Minibinder variants against a DUF3870 domain-containing protein

A tryptophan on a strand was the most distinctive residue of the binding site on the target, a DUF3870 domain-containing protein from Eubacteriales. The starting design was a helical minibinder of 81 residues. All structures and effects on binding described here were computed, and none was tested by experiment.

Target sequence: MKYPNNSILVVGQAKPSRDDAIYMTHGEFYISLVVERDSGWILDVECNTILSVTSDFVASMFVGKNLRTDLQVLEAEIRSRYFALTQKPLIACMKDAYHRYIAVTGEN

Starting binder sequence: SDKKKVKAYRKKLKKLAKYLWRRSKKLLKKVKDKEDRRFLRLARIFLRNNKEIIKTSNDLKYFEDVNKYLGNLVKRFKKLA

Predicted structure:
């Protein structure tokens, strides 16, 4: 199996800002996180970006971070290293995925 | 004590992380399967992103979790050899 047996998938979504050129086309940005359920380790990441280098760079920031504890660290990295129209959407997507993760793990 | 356990983990996992980093580089030269190669690259990202935390953390829970993850990497790397 590619991922540990207790892995889960959480998907976060966010719309680009109204001033964002891509808003008029589709209006959505999302991030898929594979997370080890009990620990919160981020094992894999993919975004719906057009260019693979962009998605790979996002993975380089997220993989090995802990979704339970590292949200502020990740936000700071995004703000300092990810310069694109999807910067704020990415931060919002991350927070949305976090809330889905907490809802799934915190309710059990 | 938790402080003693943390020291033992740090010593062990620093060595193990270094070994896995070097081993994954060698495996990437030989392994051709697309999914196995992606696994190796993700493992290397994990190792890179935790290298400094292993050196500085005092959190026993963190070390227990990292120990479990790196132990699983050892098993998976052996299957790719």
């Amino acid at each position: 199996m590619k991922y540990p047996n207790n892995s889960i998938l959480v998907v976060g979504q966010a719309k680009p800002s109204r001033d964002d050129a891509i808003y008029m086309t589709h209006g959505e940005f999302y991030i898929s996180l594979v997370v080890e359920r009990d620990s919160g380790w981020i094992l894999d990441v993919e975004c719906n970006t057009i260019l693979s280098v962009t998605s790979d760079f996002v993975a380089s920031m997220f993989v090995g971070k802990n979704l339970r504890t590292d949200l502020q660290v990740l936000e700071a990295e995004i703000r300092s290293r990810y310069f694109a129209l999807t910067q704020k959407p990415l931060i919002a997507c991350m927070k949305d995925a976090y809330h889905r993760y907490i809802a799934v793990t915190g309710e059990n | 004590s938790d402080k003693k356990k943390v020291k033992a983990y740090r010593k062990k996992l620093k060595k193990l992380a270094k070994y896995l980093w070097r081993r994954s580089k060698k495996l990437l030269k030989k392994v051709k399967d697309k999914e196995d190669r992606r696994f190796l690259r993700l493992a290397r990202i994990f190792l890179r992103n935790n290298k400094e935390i292993i050196k500085t953390s005092n959190d026993l829970k963190y070390f227990e979790d990292v120990n479990k993850y790196l132990g699983n990497l050892v098993k998976r790397f052996k299957k790719l050899a």

In the starting model, that tryptophan, target W41, lay against F46 from the binder's second helix and Y62, D65 and V66 from its third. Along the second helix, binder R38 formed a salt bridge with target D44, binder L42 and I45 rested against target V63, and binder N49 and N50 hydrogen bonded to the target's backbone. On the third helix, binder Y69 touched target L43, and binder R76 reached target K2. Each trial made a change to the best design so far, called the incumbent, and was compared with it.

Trial 1 made the change N49A in the binder's second helix, where the asparagine had hydrogen bonded to the backbone of target S60 and V63. With N49A, the predicted affinity of the binder for the target fell. The variant could not be placed reliably on the target. Alanine has no side-chain amide, so the loss of those hydrogen bonds was the likely cost.

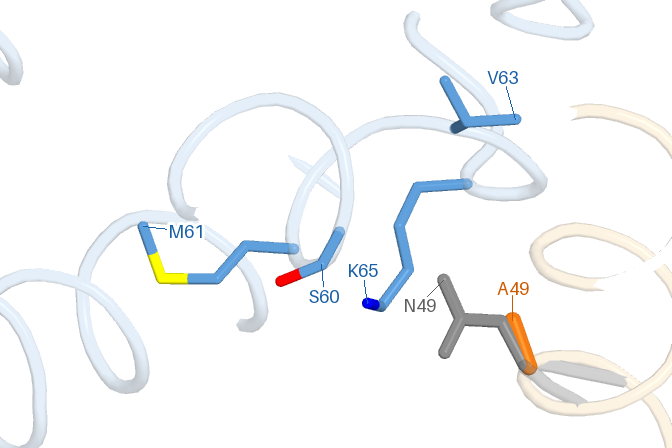
Binder N49A laid onto the incumbent's pose, with the old side chain in gray, the new one in orange, and target S60, M61, V63 and K65 in blue. Only one of the repeated predictions is pictured each time, with dashes for its possible hydrogen bonds; some don't hold up in repeat predictions, and the text doesn't count them.

Trial 2 changed the neighboring binder asparagine, which had hydrogen bonded to the backbone of G64 in a target loop, to isoleucine. N50I likely disfavored complex formation. No dependable model of the complex emerged, but a hydrocarbon side chain would presumably have left that backbone group without its polar partner.

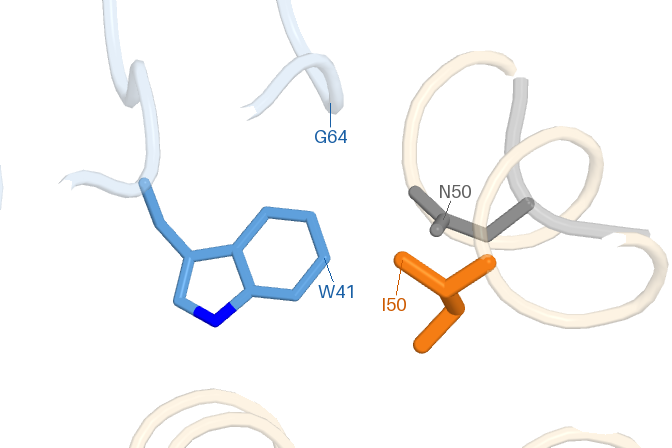
Binder N50I beside target W41 and G64.

Trial 3, R38E, reversed the charge of the second-helix arginine that had paired with target D44. The R38E variant was predicted to be a worse binder than the incumbent. Its bound position was uncertain, though a glutamate here probably replaced an attraction to the target's aspartate with a repulsion.

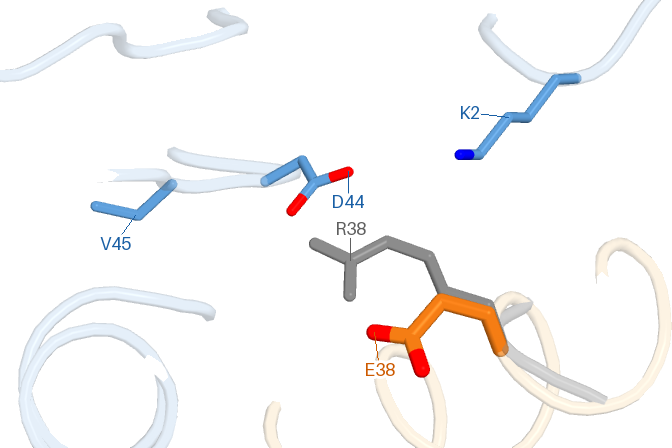
Binder R38E overlaid on the incumbent's pose, near target K2, D44 and V45.

Trial 4, R76E, reversed a charge on the binder's third helix, where the arginine had hydrogen bonded to the backbone of target K2. With R76E, modeled binding improved, and the variant became the incumbent. E76 lay against K2, which also gained contact with binder F39 and both packing and a salt bridge with binder D36. Exchanging a positive charge for a negative one plausibly let the lysine settle between the two helices.

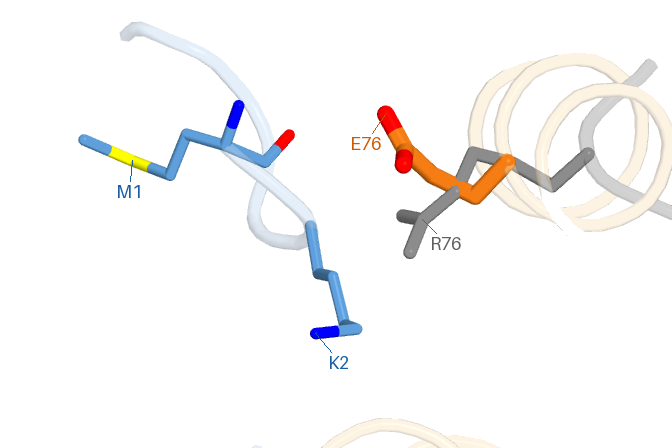
Binder R76E with target M1 and K2.

Trial 5, Y62F, removed the hydroxyl from a third-helix tyrosine that had rested on target W41. With Y62F, predicted affinity stayed about where it was, and the incumbent kept its tyrosine. Phenylalanine also lay against W41, suggesting that the ring supplied the useful contact and the hydroxyl added little.

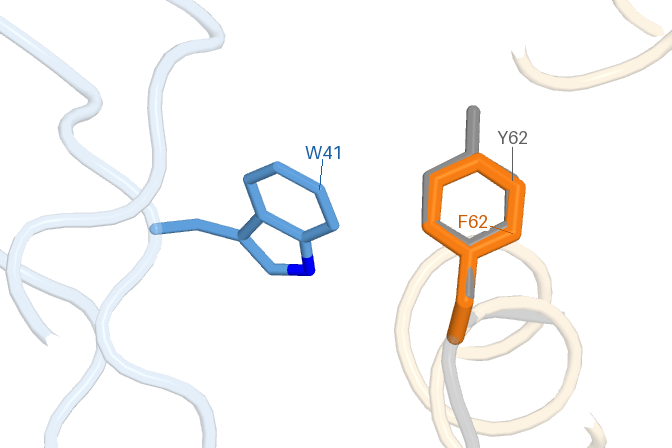
Binder Y62F next to target W41.

Trial 6, E35Q, neutralized a second-helix glutamate that had made no lasting contact with the target. The change likely left complex formation about unaffected and was not kept. Glutamine found no regular partner either. Binder D36 stopped packing against target K2, apparently at little cost.

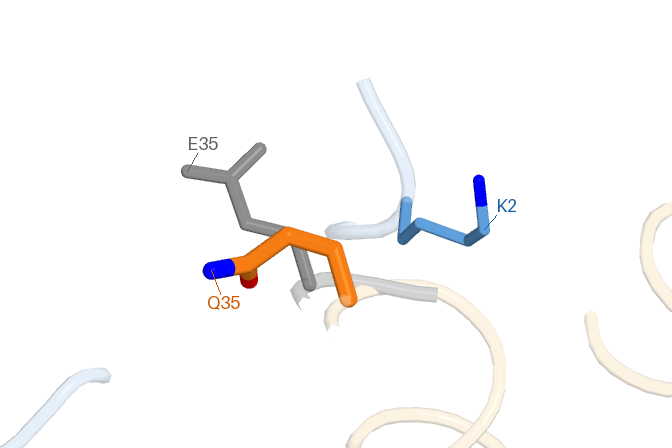
Binder E35Q shown with target K2.

Trial 7, D36I, replaced the second-helix aspartate that lay against target K2 and formed a salt bridge with it. The D36I variant was expected to bind the target less well than the incumbent. Its contacts could not be established. Since the packing alone had been dispensable in the previous trial, the missing charge pair was a reasonable explanation.

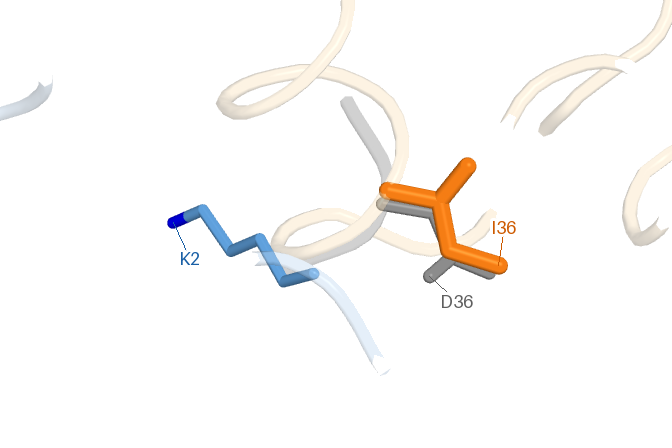
Binder D36I near target K2.

Trial 8, N49Q, lengthened by one carbon the binder side chain that hydrogen bonded to the backbone of target S60 and V63. With N49Q, computed binding weakened. The modeling gave no trustworthy arrangement of the two proteins. Glutamine retained the amide, so the result suggested that these bonds depended on its exact reach and orientation.

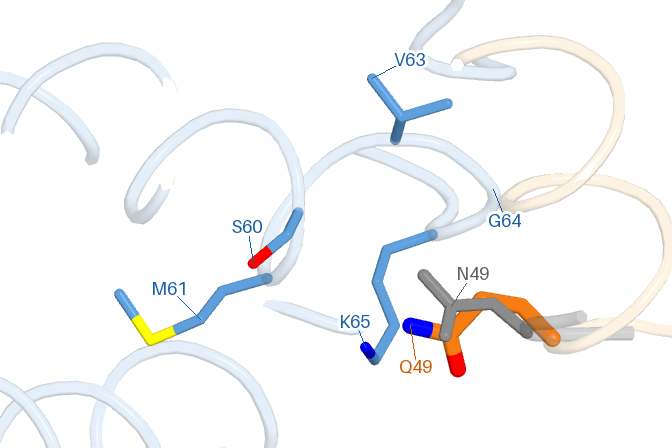
Binder N49Q among target S60, M61, V63, G64 and K65.

Trial 9, Y62D, put aspartate in place of the binder tyrosine beside target W41. With Y62D, predicted affinity fell sharply. The variant had no well-defined bound position. Given that phenylalanine had been tolerated, the likely causes were the loss of the ring and the cost of holding a charged group, which prefers water, against the tryptophan.

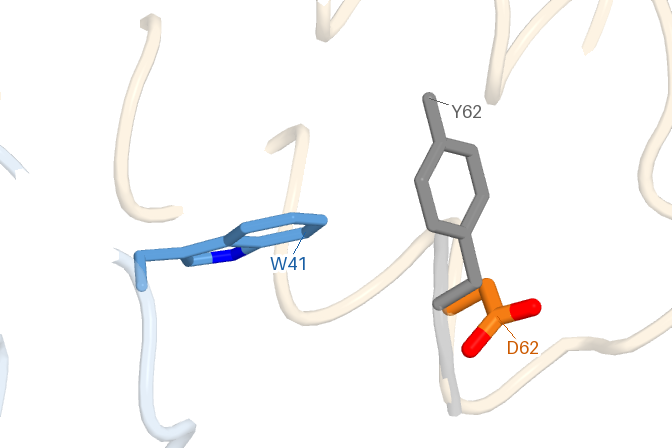
Binder Y62D superimposed on the incumbent's pose, beside target W41.

Trial 10, E35W, placed a large aromatic side chain at the binder position where glutamate had no consistent target partner. E35W likely made little difference to complex formation, and the incumbent stood. The new tryptophan reached target K2, while binder D36 lost its packing against that lysine. One contact may simply have substituted for the other.

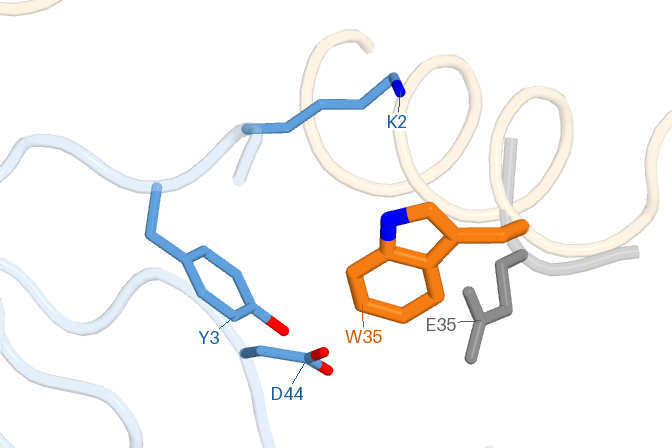
Binder E35W with target K2, Y3 and D44.

Trial 11, V66L, enlarged a third-helix valine that had touched target W41. The V66L variant was predicted to be a far better binder than the incumbent and replaced it, carrying R76E along. Leucine still touched W41, and binder Y69 gained a contact with target P4. The longer side chain may have filled the space beside the tryptophan better and adjusted how the helix sat, although the contacts alone did not explain so large a gain.

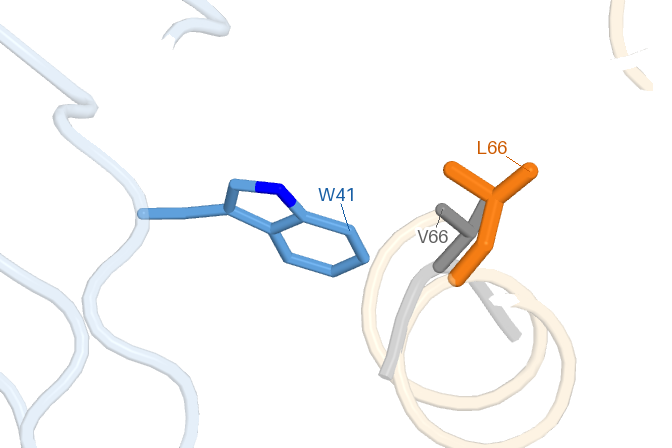
Binder V66L beside target W41.

Trial 12, N49L, exchanged the binder asparagine bonded to the backbone of target S60 and V63 for a nonpolar residue of similar shape. With N49L, modeled binding weakened greatly, and no reliable complex was obtained. Together with the alanine and glutamine results, this implied that the position needed both a hydrogen-bonding group and the length of asparagine.

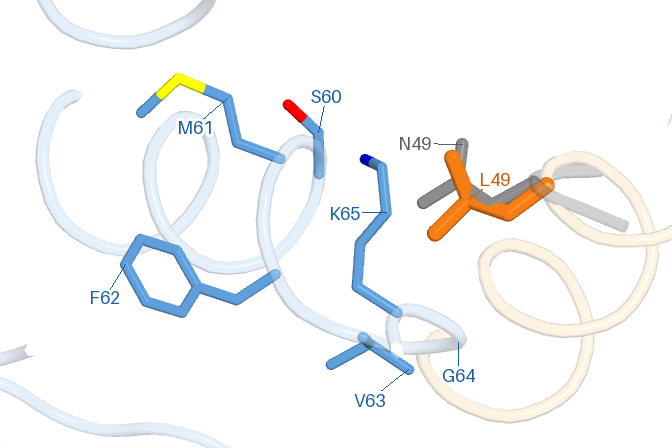
Binder N49L laid onto the incumbent's pose, along target S60 through K65.

Trial 13, F46V, shrank the second-helix phenylalanine that lay against target W41, L43 and G64. With F46V, computed affinity dropped steeply. The variant's placement was unresolved, but valine was probably too short to span the target's strand and loop as the ring had done.

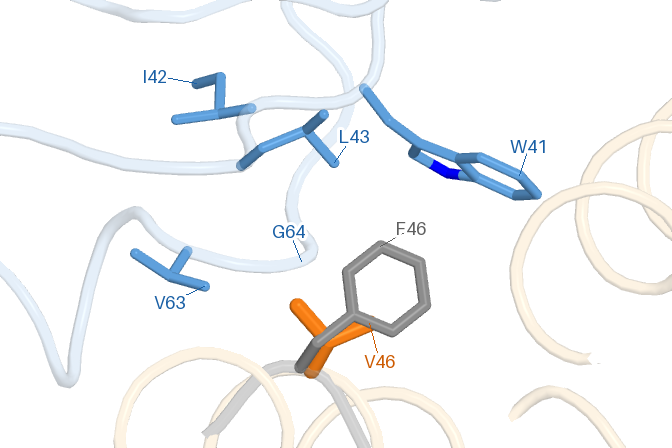
Binder F46V overlaid on the incumbent's pose, with target W41, I42, L43, V63 and G64.

Trial 14, R38D, put a short acidic side chain in place of the binder arginine paired with target D44. R38D likely disfavored complex formation. The new aspartate made no persistent contact with the target, and binder Y69 lost its contact with target P4. As with glutamate earlier, the probable cause was a broken salt bridge and a like charge brought near D44.

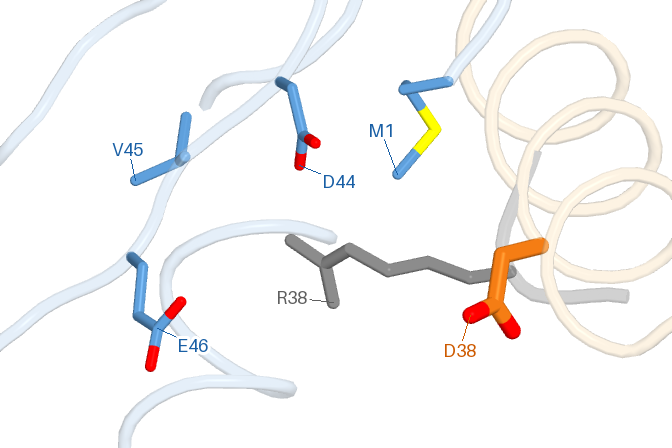
Binder R38D shown with target M1, D44, V45 and E46.

Trial 15, N72F, replaced a third-helix asparagine that had only grazed target K2 and P4. The N72F variant was predicted to bind far better than the incumbent and took its place, retaining R76E and V66L. The ring lay against target K2, Y3 and P4. Target M1 also joined the interface, touching binder R38 and F39 and forming a backbone hydrogen bond with binder E35. The larger nonpolar surface probably gave the target's N-terminal segment something to rest on.

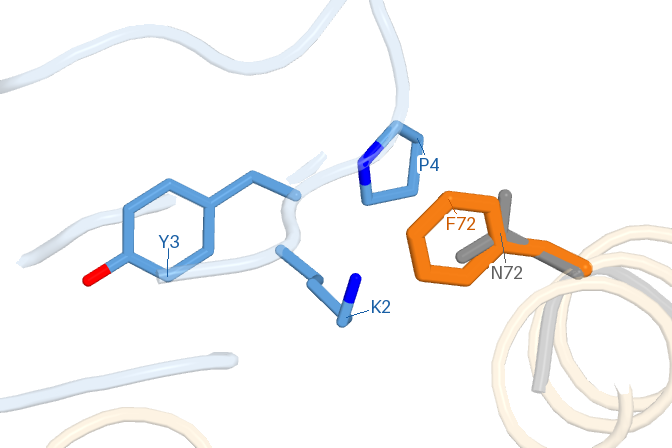
Binder N72F with target K2, Y3 and P4.

Trial 16, F39Q, put a polar residue in place of the second-helix ring that touched target M1 and K2. With F39Q, predicted binding held roughly steady, and the change was not kept. Glutamine touched target M1 and Y3 and hydrogen bonded to Y3. M1 exchanged its contacts with binder E35 and R38 for ones with binder D36, L40 and E76, while binder F72 lost touch with target K2. The target's N-terminus seemed able to rearrange, with gains and losses balancing.

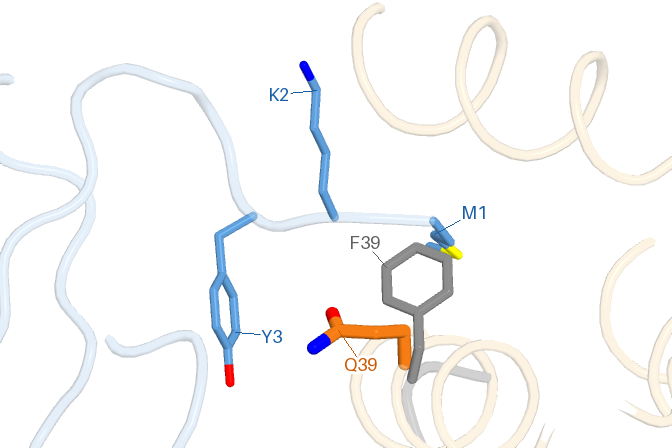
Binder F39Q near target M1, K2 and Y3.

Trial 17, F39Y, added a hydroxyl to the same binder ring beside target M1 and K2. With F39Y, modeled affinity remained about the same, so phenylalanine stayed. Tyrosine touched target M1, K2 and Y3, and M1 switched partners as it had with glutamine. Binder I45 lost its contact with target A59. Again, the alternative arrangement appeared to offer no net advantage.

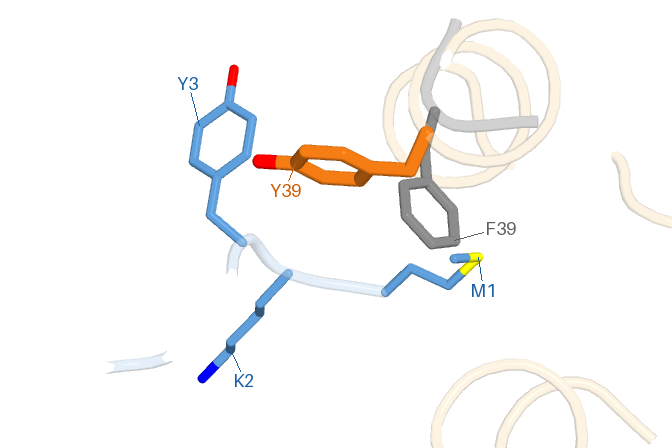
Binder F39Y beside target M1, K2 and Y3.

Trial 18, E35D, shortened the binder glutamate that now hydrogen bonded to the backbone of target M1. E35D likely left complex formation essentially unaffected and was not adopted. Aspartate only brushed M1, suggesting that a bond to this presumably mobile chain end was worth little.

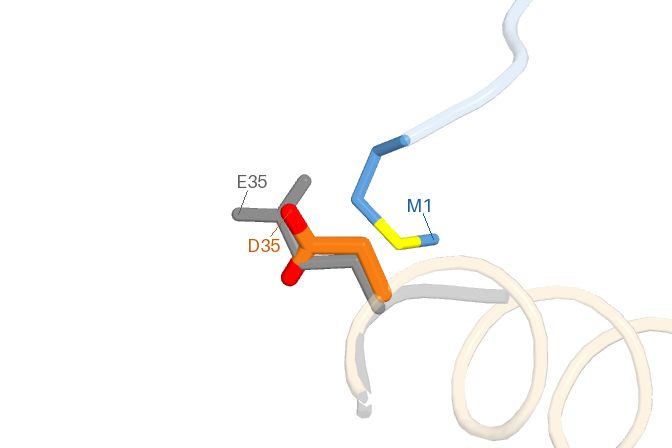
Binder E35D next to target M1.

The best design overall was the incumbent from trial 15, which carried R76E, V66L and N72F. It was predicted to bind far better than the starting design, and its interface was modeled with confidence.

Final binder sequence: SDKKKVKAYRKKLKKLAKYLWRRSKKLLKKVKDKEDRRFLRLARIFLRNNKEIIKTSNDLKYFEDLNKYLGFLVKEFKKLA

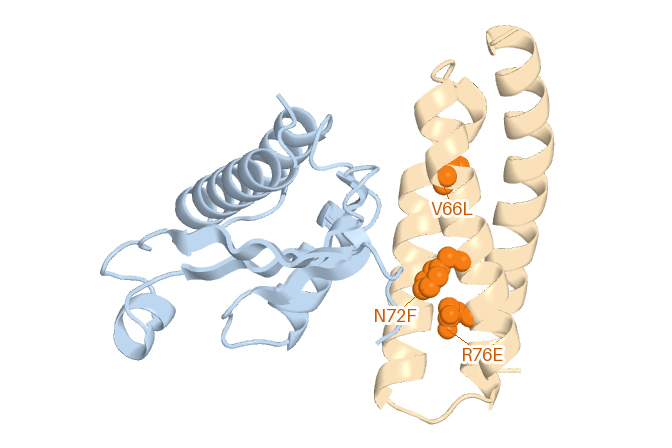
The whole final complex, with the target in pale blue, the binder in pale orange, and the side chains changed by V66L, N72F and R76E as orange spheres.

Taken together, the predictions favored a binder that surrounded target W41 with substantial nonpolar side chains: phenylalanine at position 46, tyrosine or phenylalanine at 62, and leucine over valine at 66, although L66 was not among the final model's direct contacts. Beside that patch, they favored asparagines at binder positions 49 and 50 to hydrogen bond with the backbone of target S60, V63 and G64, and arginine at 38 to pair with target D44. At the target's N-terminus, they favored phenylalanine at binder position 72 against K2, Y3 and P4, with acidic residues at 36 and 76 near K2. Of those two, E76 held the salt bridge in the final model.

Binder positions 35 and 39 tolerated every replacement tried. The predictions argued against shrinking the ring at 46 to valine, placing an acid at 38 or 62, putting isoleucine at 36 or 50, keeping arginine at 76, or altering either the length or the polarity of N49.